Nanobody mutations at a helix and strand site on arginine-tRNA ligase

The site on this gammaproteobacterial arginine-tRNA ligase posed a mixed chemical problem. A strand offered backbone groups for hydrogen bonding, while neighbouring helices set nonpolar side chains beside polar and charged ones, and a nanobody had to accommodate them all in one orientation. All structures and effects on binding described here were computed from modelled interfaces, and none was measured.

Target sequence: MKEKNPEVAEVELRSIAKAVGISAVKYADLSKHRASDYSFNFDQMLSFEGNTAPYLLYAYTRVAGVFRKLGTPFDASKGQIVLAAPQEQELAARLAQFTETLNNVAEKGTPHVLCAYLYDLAGLFSSFYENCPILGAENPDQQQSRLRLAALTGRTLKQGLDLLGLETLERM

Starting nanobody: QVQLVESGGGLVQPGRSLRLSCAASGYISSDDAMAWYRQAPGKQRELVASIIFGDVTLYADSVKGRFTISRDNGKNTVYLQMNSLKPEDTAVYYCNVKAPTYWGQGTQVTVSS

The predicted pose of the binder on its target:
């Protein structure tokens, strides 16, 4: 018999809310070009729509959720990705630009460029996730390729968020 | 400042193999994305294969199971092993590095009986 203790669930919820709130404030500052004006808006900063930390964190939790549902360990560190669908092609193309983006950010001291990259990547993953069934793929080879692509996306999101000082969550 | 020089192209019969090489002069990090693209006459340049993050390989659907990309960081070189070549593979093949973006001048591959 397995039951979630209400006291534990409340502590978990408060921890998630704190992490999301801290990330939203940090991201709002980091995502703006330093030379531009911006206004402090909690509703926008906490939105799950647009270029916000909750949006990026949610994208990461969707990847984590795929691997929880898979239920077995998956080693994505080596292997091939085959790009058939347009959404697969677009996502992979953006992933390939990660190192170039980091070099640009490091050279120019412009963290908002990394934020824009992660926002674009999250949107491309969303399109991939909704149009290219991962666990429901037509055959095992396609499933393996899509799992690798999802895992690579999750790793890239986490690395980018870590570089921004934002903590990722497994569940939201 | 990186220069990329492709070699290994040529005329081959369908079903045969070629190995393309791309030698880089100048510094390239082991994590920099390297890729092969191709462009047939009258067509857009398309991705054939890429290595990203040092060891993750990506392939166009049209070449899966036939082409293999690899790199030798000690020689600063990326390779494309092309097996079971088809007439549809006829194109100029370009080497590419994406951090910052550099292109080679291309090497012609012609698959014809």
């Amino acid at each position: 018999m397995k039951e979630k203790n209400p006291e534990v669930a409340e502590v978990e919820l408060r921890s998630i809310a704190k992490a999301v709130g801290i990330s939203a404030v940090k991201y709002a500052d980091l995502s703006k070009h330093r030379a531009s004006d911006y206004s402090f808006n909690f509703d926008q900063m906490l939105s799950f729509e647009g270029n916000t930390a909750p949006y990026l964190l949610y994208a990461y939790t969707r990847v984590a959720g795929v691997f929880r549902k898979l239920g077995t360990p998956f080693d994505a560190s080596k292997g091939q990705i085959v790009l058939a669908a347009p959404q697969e092609q677009e996502l992979a193309a953006r992933l390939a630009q990660f190192t170039e983006t980091l070099n640009n950010v490091a050279e120019k001291g412009t963290p908002h460029v990394l934020c824009a990259y992660l926002y674009d990547l999250a949107g491309l993953f969303s399109s991939f996730y909704e149009n290219c069934p991962i666990l429901g793929a037509e055959n095992p080879d396609q499933q393996q390729s899509r799992l690798r692509l999802a895992a690579l996306t999750g790793r890239t999101l986490k690395q980018g968020l870590d570089l921004l000082g934002l903590e990722t969550l497994e569940r939201m | 400042q990186v220069q990329l020089v492709e070699s290994g192209g040529g005329l081959v019969q369908p079903g045969r193999s070629l190995r393309l090489s791309c030698a880089a002069s100048g510094y390239i990090s082991s994590d920099d994305a390297m890729a092969w693209y191709r462009q047939a006459p009258g067509k857009q340049r398309e991705l054939v294969a890429s290595i990203i993050f040092g060891d993750v390989t990506l392939y166009a659907d049209s070449v899966k199971g036939r082409f293999t990309i690899s790199r030798d960081n000690g020689k600063n070189t990326v390779y494309l092993q092309m097996n079971s070549l088809k007439p549809e593979d006829t194109a100029v093949y370009y080497c590419n590095v994406k951090a910052p973006t550099y292109w080679g001048q291309g090497t012609q591959v012609t698959v014809s009986s």

Residues were numbered sequentially along each chain, without an antibody numbering scheme. In the starting model, binder Thr57, Tyr59 and Asp61 made backbone hydrogen bonds with the target strand at Ile81 and Leu83, while binder Ile52, Phe53 and Val56 gathered around target Leu152. Each step mutated the incumbent, the best design up to that point.

Step 1 combined Asp32Asn in CDR1 with Phe53Met and Leu58Tyr in CDR2, and predicted affinity fell. The nanobody adopted a different pose. Its residue 53 left target Phe98 and Leu152 for Ser31, His112 and Ala116, and residue 58 left target Ile81 for Arg94, Gln97 and Tyr117. Binder Asn32 formed a hydrogen bond with target Tyr119. No single mutation could be blamed for the move, and the starting design was kept.

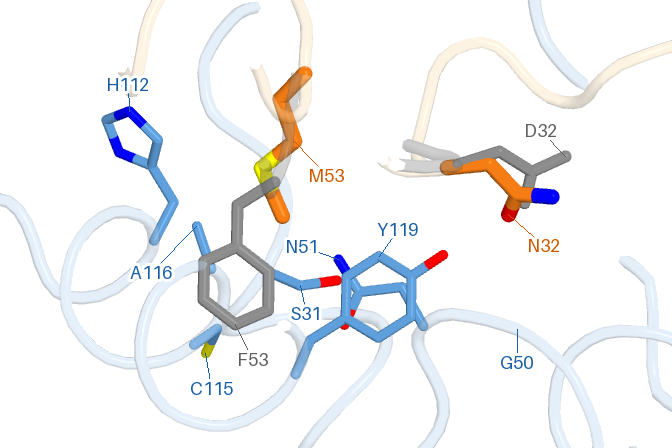
Phe53Met and Asp32Asn near target Ser31, His112 and Tyr119, with the old binder overlaid on the new pose, old side chains in gray, new ones in orange and target residues in blue. Throughout, dashed lines are the polar contacts of just the one model drawn; the text follows the consensus of the predictions, so the two can differ.

Step 2 introduced Asp32Arg and, in CDR3, Lys98His, and predicted affinity decreased sharply. Binder Asp32 had only grazed target Thr99 and Asn103, as Lys98 had target Ala96 and Glu100. The variant could not be placed reliably, and such light contacts did not explain so large a loss.

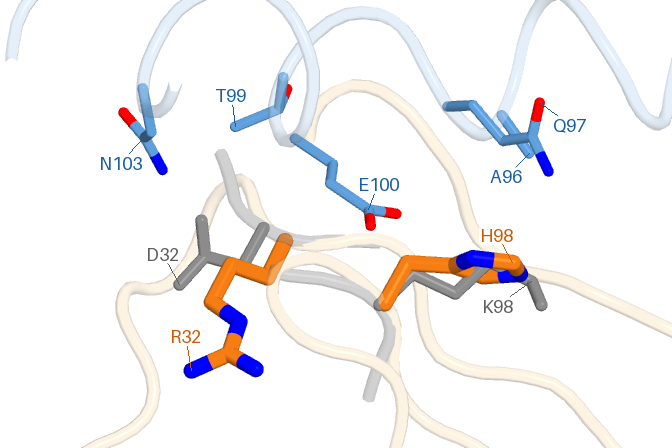
Lys98His and Asp32Arg near target Ala96, Thr99, Glu100 and Asn103.

With Asp31Phe, Leu58Phe and Tyr59Phe in step 3, predicted affinity fell steeply. Binder Asp31 had made a backbone hydrogen bond to target Thr99, Leu58 had rested against target Ile81, and Tyr59 against target Gln80. No dependable pose remained. A rigid ring at 58 may have fitted poorly beside the strand, or a nonpolar one at 31 may have been ill suited to polar surroundings.

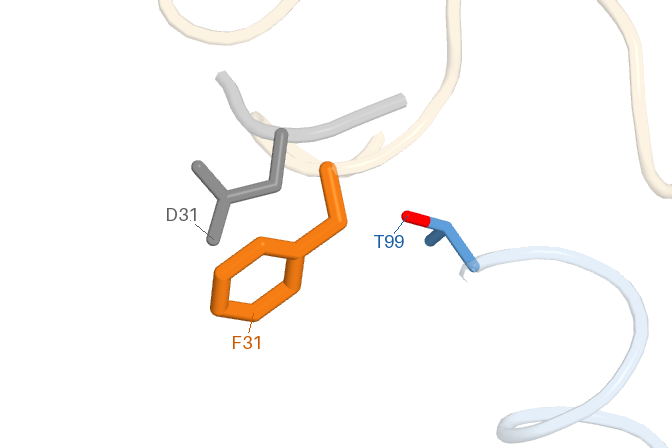
Asp31Phe beside target Thr99, overlaid on the earlier pose.

Step 4 paired Asp31Asn with Ile52Leu and brought a large decrease in predicted affinity. Binder Ile52 had sat against target Ala96 and Leu152, but the variant's contacts were uncertain. Leucine is as large as isoleucine but branches farther from the backbone, so shape may have mattered, although the charge lost near target Thr99 was another possible cause.

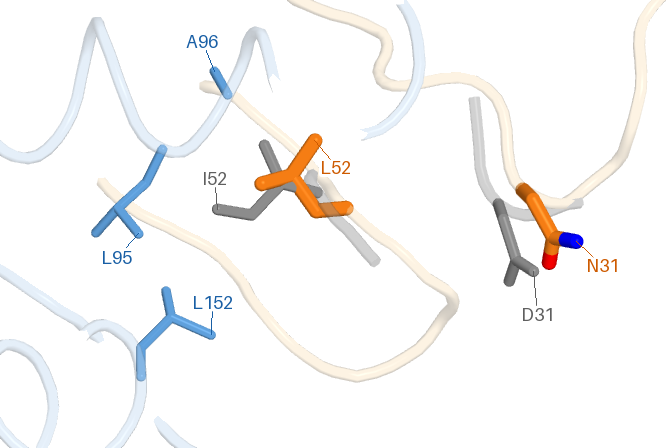
Ile52Leu and Asp31Asn on the earlier pose, with target Leu95, Ala96 and Leu152.

Step 5 made Ile52Val, Phe53Asp and Tyr59Gly, and predicted affinity fell far below the incumbent's. No clear binding mode emerged. Aspartate put a charge where binder Phe53 had met the nonpolar target residues Phe98 and Leu152, which was probably costly. Valine also offered less packing surface at 52, and glycine could have loosened the segment paired with the target strand.

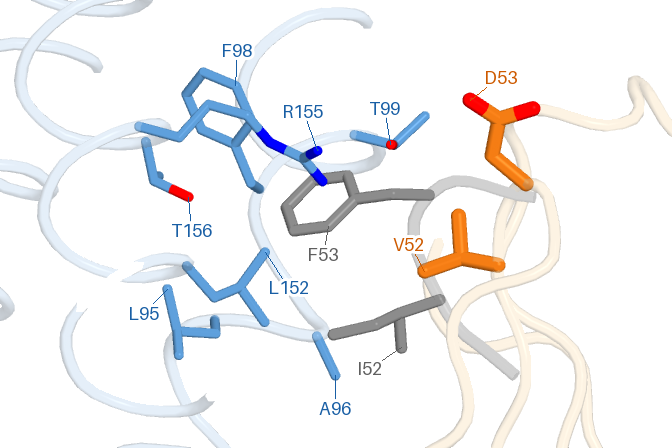
Phe53Asp and Ile52Val on the earlier pose, with target Ala96, Phe98 and Leu152.

After Val56Leu, Tyr59His and Ala99Leu in step 6, predicted affinity dropped heavily. Binder Val56 had touched target Leu152, Tyr59 had lain along the strand, and Ala99 had skimmed target Thr99, Glu100 and Asn103. The larger leucines may have crowded the interface, but the new pose was too uncertain to tell.

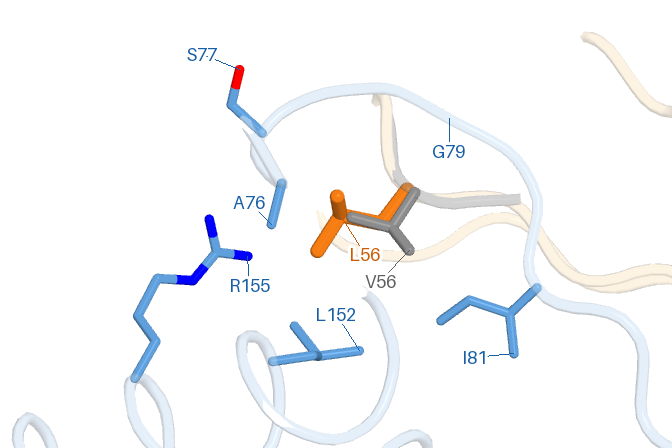
Val56Leu on the earlier pose, with target Ile81, Leu152 and Arg155.

Step 7 combined Phe53Met, Leu58Met and Tyr59Leu, and predicted affinity rose. Binder Met53 kept the contacts with target Phe98 and Leu152 and added Thr156. Binder Met58 reached beyond target Ile81 to Leu83 and Ala92, while Leu59 preserved both the contact with target Gln80 and the backbone bonds to the strand. Flexible, unbranched methionines plausibly followed this largely nonpolar surface more closely. Phe53Met had also appeared in step 1, however, so the gain could be assigned only to the combination. All three mutations were carried forward.

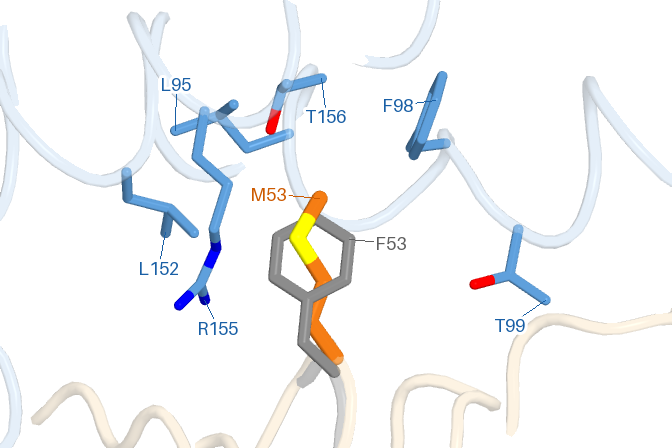
Phe53Met among target Leu95, Phe98, Leu152 and Thr156.

Step 8 joined Thr57Pro to the reversions Met58Leu and Leu59Tyr, and predicted affinity decreased greatly. Binder Thr57 had shared a backbone hydrogen bond with target Ile81. Proline lacks an amide hydrogen and restricts the backbone, so it may have disrupted the strand pairing, while leucine probably gave up the longer reach of Met58. The variant had no trustworthy pose in which to check either idea.

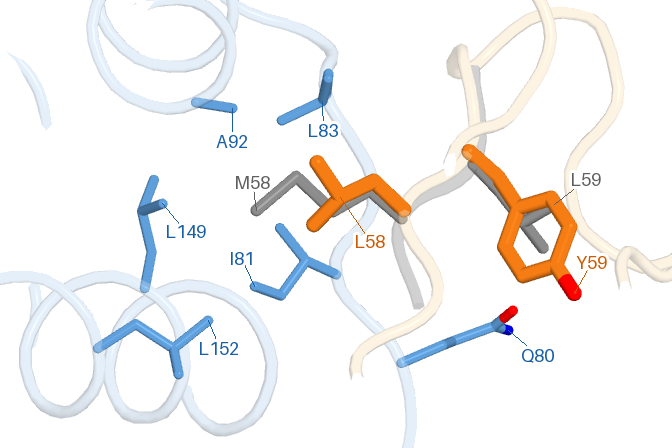
Leu59Tyr and Met58Leu near target Gln80, Ile81, Leu83 and Ala92.

With Thr57Tyr, Leu59Phe and Pro100Leu in step 9, predicted affinity increased. Both aromatic residues retained their backbone bonds to the target strand, and Phe59 still leaned on target Gln80. The faint contact of binder residue 100 shifted from target Glu100 to Gln97, and binder Ala99 now also lay against Gln97. Removing the proline may have let CDR3 settle against the helix, although that mutation was not tested alone. The variant became the incumbent despite bringing binder Asp32 close to the like charge of target Glu100.

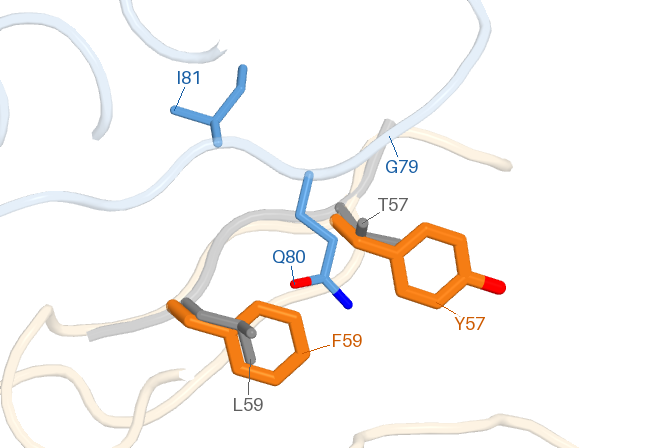
Leu59Phe and Thr57Tyr beside target Gly79, Gln80 and Ile81.

Step 10 introduced Asp32Asn, Tyr57Gly and Phe59Lys, and predicted affinity fell sharply. Asparagine removed the negative charge near target Glu100, yet the nanobody no longer had a well-defined position. Any relief may have been outweighed by a flexible glycine and a charged lysine in the segment that had bonded to target Ile81 and Leu83.

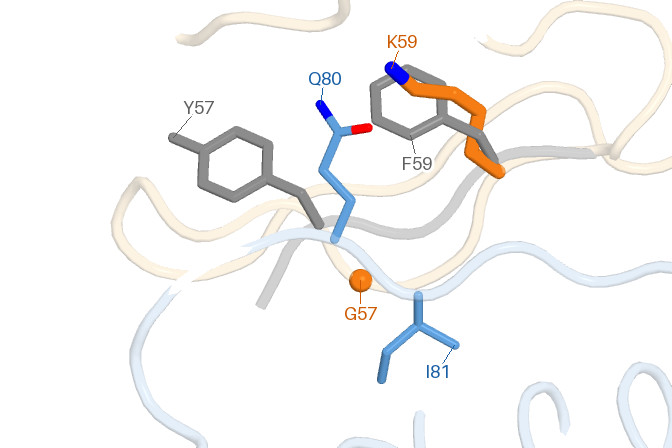
Phe59Lys and Tyr57Gly on the earlier pose, with target Gln80 and Ile81.

Asp31Tyr, Tyr57Asp and Lys98Val followed in step 11, with a steep decrease in predicted affinity. The modelled nanobody moved to another surface. Its residue 57 exchanged the backbone bond to target Ile81 for a salt bridge with target Arg14. Binder Tyr31 hydrogen-bonded to target Ser15 and Ser23 and touched Ala19, Glu167 and Leu169, while binder residue 98 left target Glu100 for Val11 and Glu12. These contacts apparently did not compensate for leaving the original site.

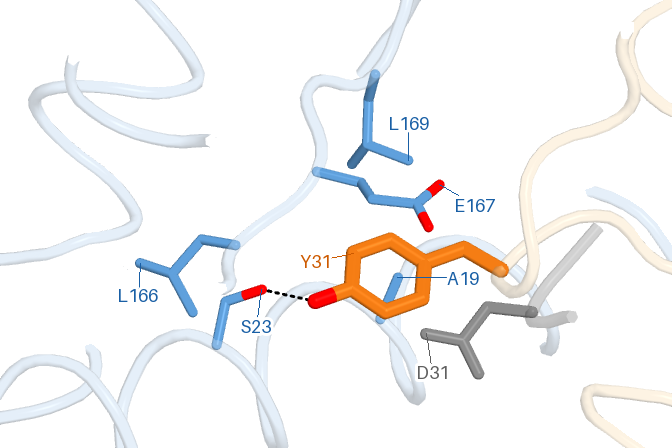
Asp31Tyr near target Ala19, Ser23, Glu167 and Leu169, with the old binder overlaid on the new pose.

Step 12 made Asp31Tyr, Lys98His and Ala99Leu, and predicted affinity fell a long way. In the incumbent, Lys98 had lain against target Glu100, and Ala99 against target Ala96 and Gln97. The variant's placement was unresolved. Histidine, being mostly neutral, may have been a poorer neighbour for the glutamate, and leucine may have been too bulky at 99.

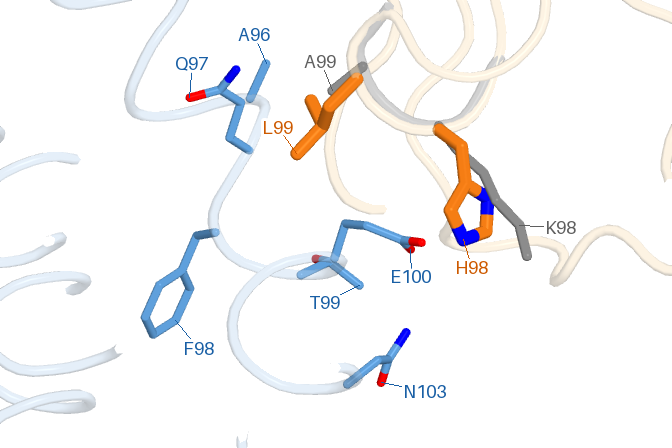
Ala99Leu and Lys98His on the earlier pose, with target Ala96, Gln97 and Glu100.

When step 13 paired Phe59Tyr with Lys98Ile, predicted affinity decreased markedly. No reliable complex was obtained. Tyrosine at 59 had been compatible with target Gln80 and the strand in the starting design, so losing the positive charge beside target Glu100 seemed the likelier cause, although the two effects were not separated.

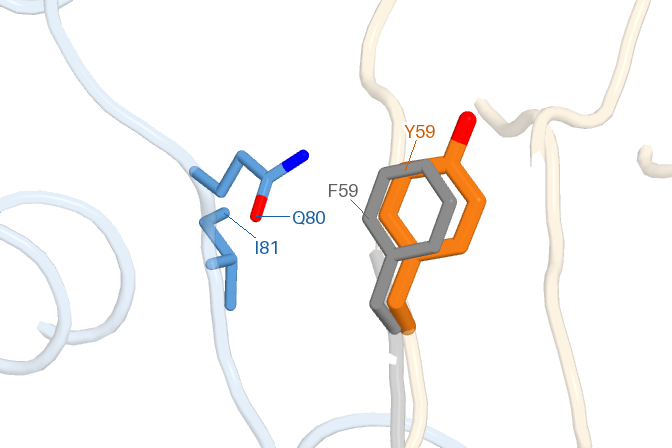
Phe59Tyr beside target Gln80 and Ile81.

Step 14 paired Tyr57Val with Phe59Leu and brought a rise in predicted affinity. The backbone bonds to target Ile81 and Leu83 persisted. Contact with target Gln80 passed from binder residue 59 to Val57, and binder Met58 gained target Leu95. Valine favors an extended backbone, and the two smaller side chains may have allowed a closer fit. Both mutations entered the incumbent.

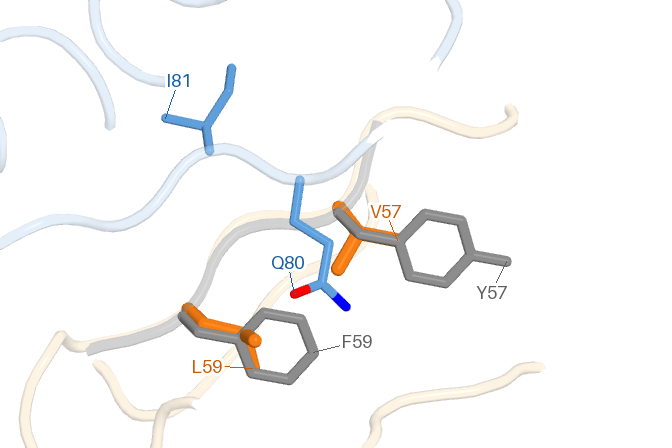
Phe59Leu and Tyr57Val beside target Gln80 and Ile81.

With Asp31Tyr, Asp32Ser and Leu59Asp in step 15, predicted affinity dropped steeply. Binder Asp31 had made a backbone hydrogen bond to target Thr99, and Asp32 had remained near target Glu100. The new contacts could not be established. Aspartate is a poor strand former and may have weakened the pairing at 59, although the CDR1 mutations could also have contributed.

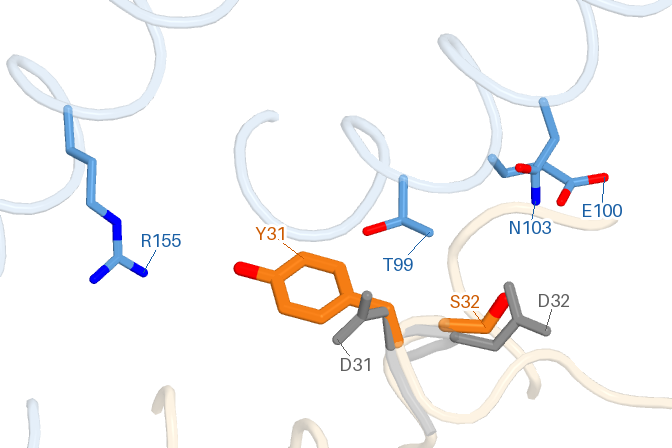
Asp31Tyr and Asp32Ser on the earlier pose, with target Thr99, Glu100 and Asn103.

Step 16 introduced Ile52Leu and Thr101Ser, and predicted affinity decreased greatly. Binder Ile52 had nestled against target Leu95 and Ala96, whereas Thr101 had only brushed target Glu100. As in step 4, a variant carrying Leu52 lacked a convincing pose. This suggested that the shape of isoleucine mattered, though neither step isolated it.

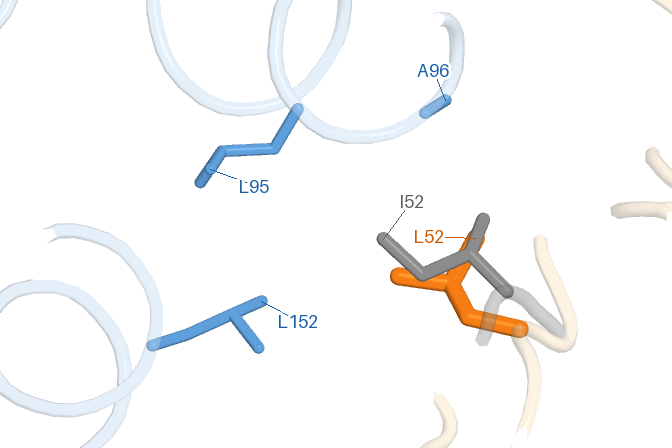
Ile52Leu on the earlier pose, with target Leu95, Ala96 and Leu152.

The best design was the one from step 14, whose predicted affinity was far above that of the starting nanobody. It carried Phe53Met, Thr57Val, Leu58Met, Tyr59Leu and Pro100Leu, and its interface was modelled with confidence.

Final nanobody: QVQLVESGGGLVQPGRSLRLSCAASGYISSDDAMAWYRQAPGKQRELVASIIMGDVVMLADSVKGRFTISRDNGKNTVYLQMNSLKPEDTAVYYCNVKALTYWGQGTQVTVSS

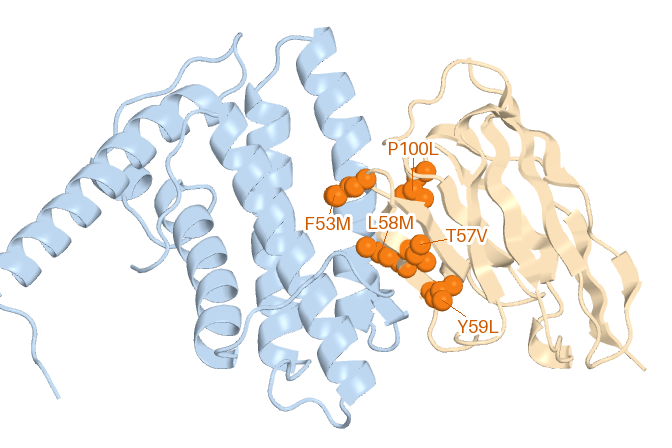
The final complex, with the target in pale blue, the binder in pale orange and side chains that differ from the start as orange spheres.

Overall, the predictions favored a binder whose backbone at 57, 59 and 61 paired with target Ile81 and Leu83, with valine at 57 and leucine at 59 the best combination tried. Framework Asp61 and Lys64, never varied, covered target Val82. Nonpolar binder side chains, namely Ile52, Val56 and flexible methionines at 53 and 58, covered the target patch around Ala92, Leu95, Ala96, Phe98 and Leu152. In CDR3, the favored designs kept a positive Lys98 beside target Glu100 and a small Ala99 against the helix.

The predictions disfavored variants with proline, glycine or charged residues in the paired positions 57 and 59, aspartate at 53, aromatic rings at 58, leucine at 52 or 99, or replacements of Asp31, Asp32 or Lys98. Because every step changed several residues, each of these preferences remained an inference from combinations.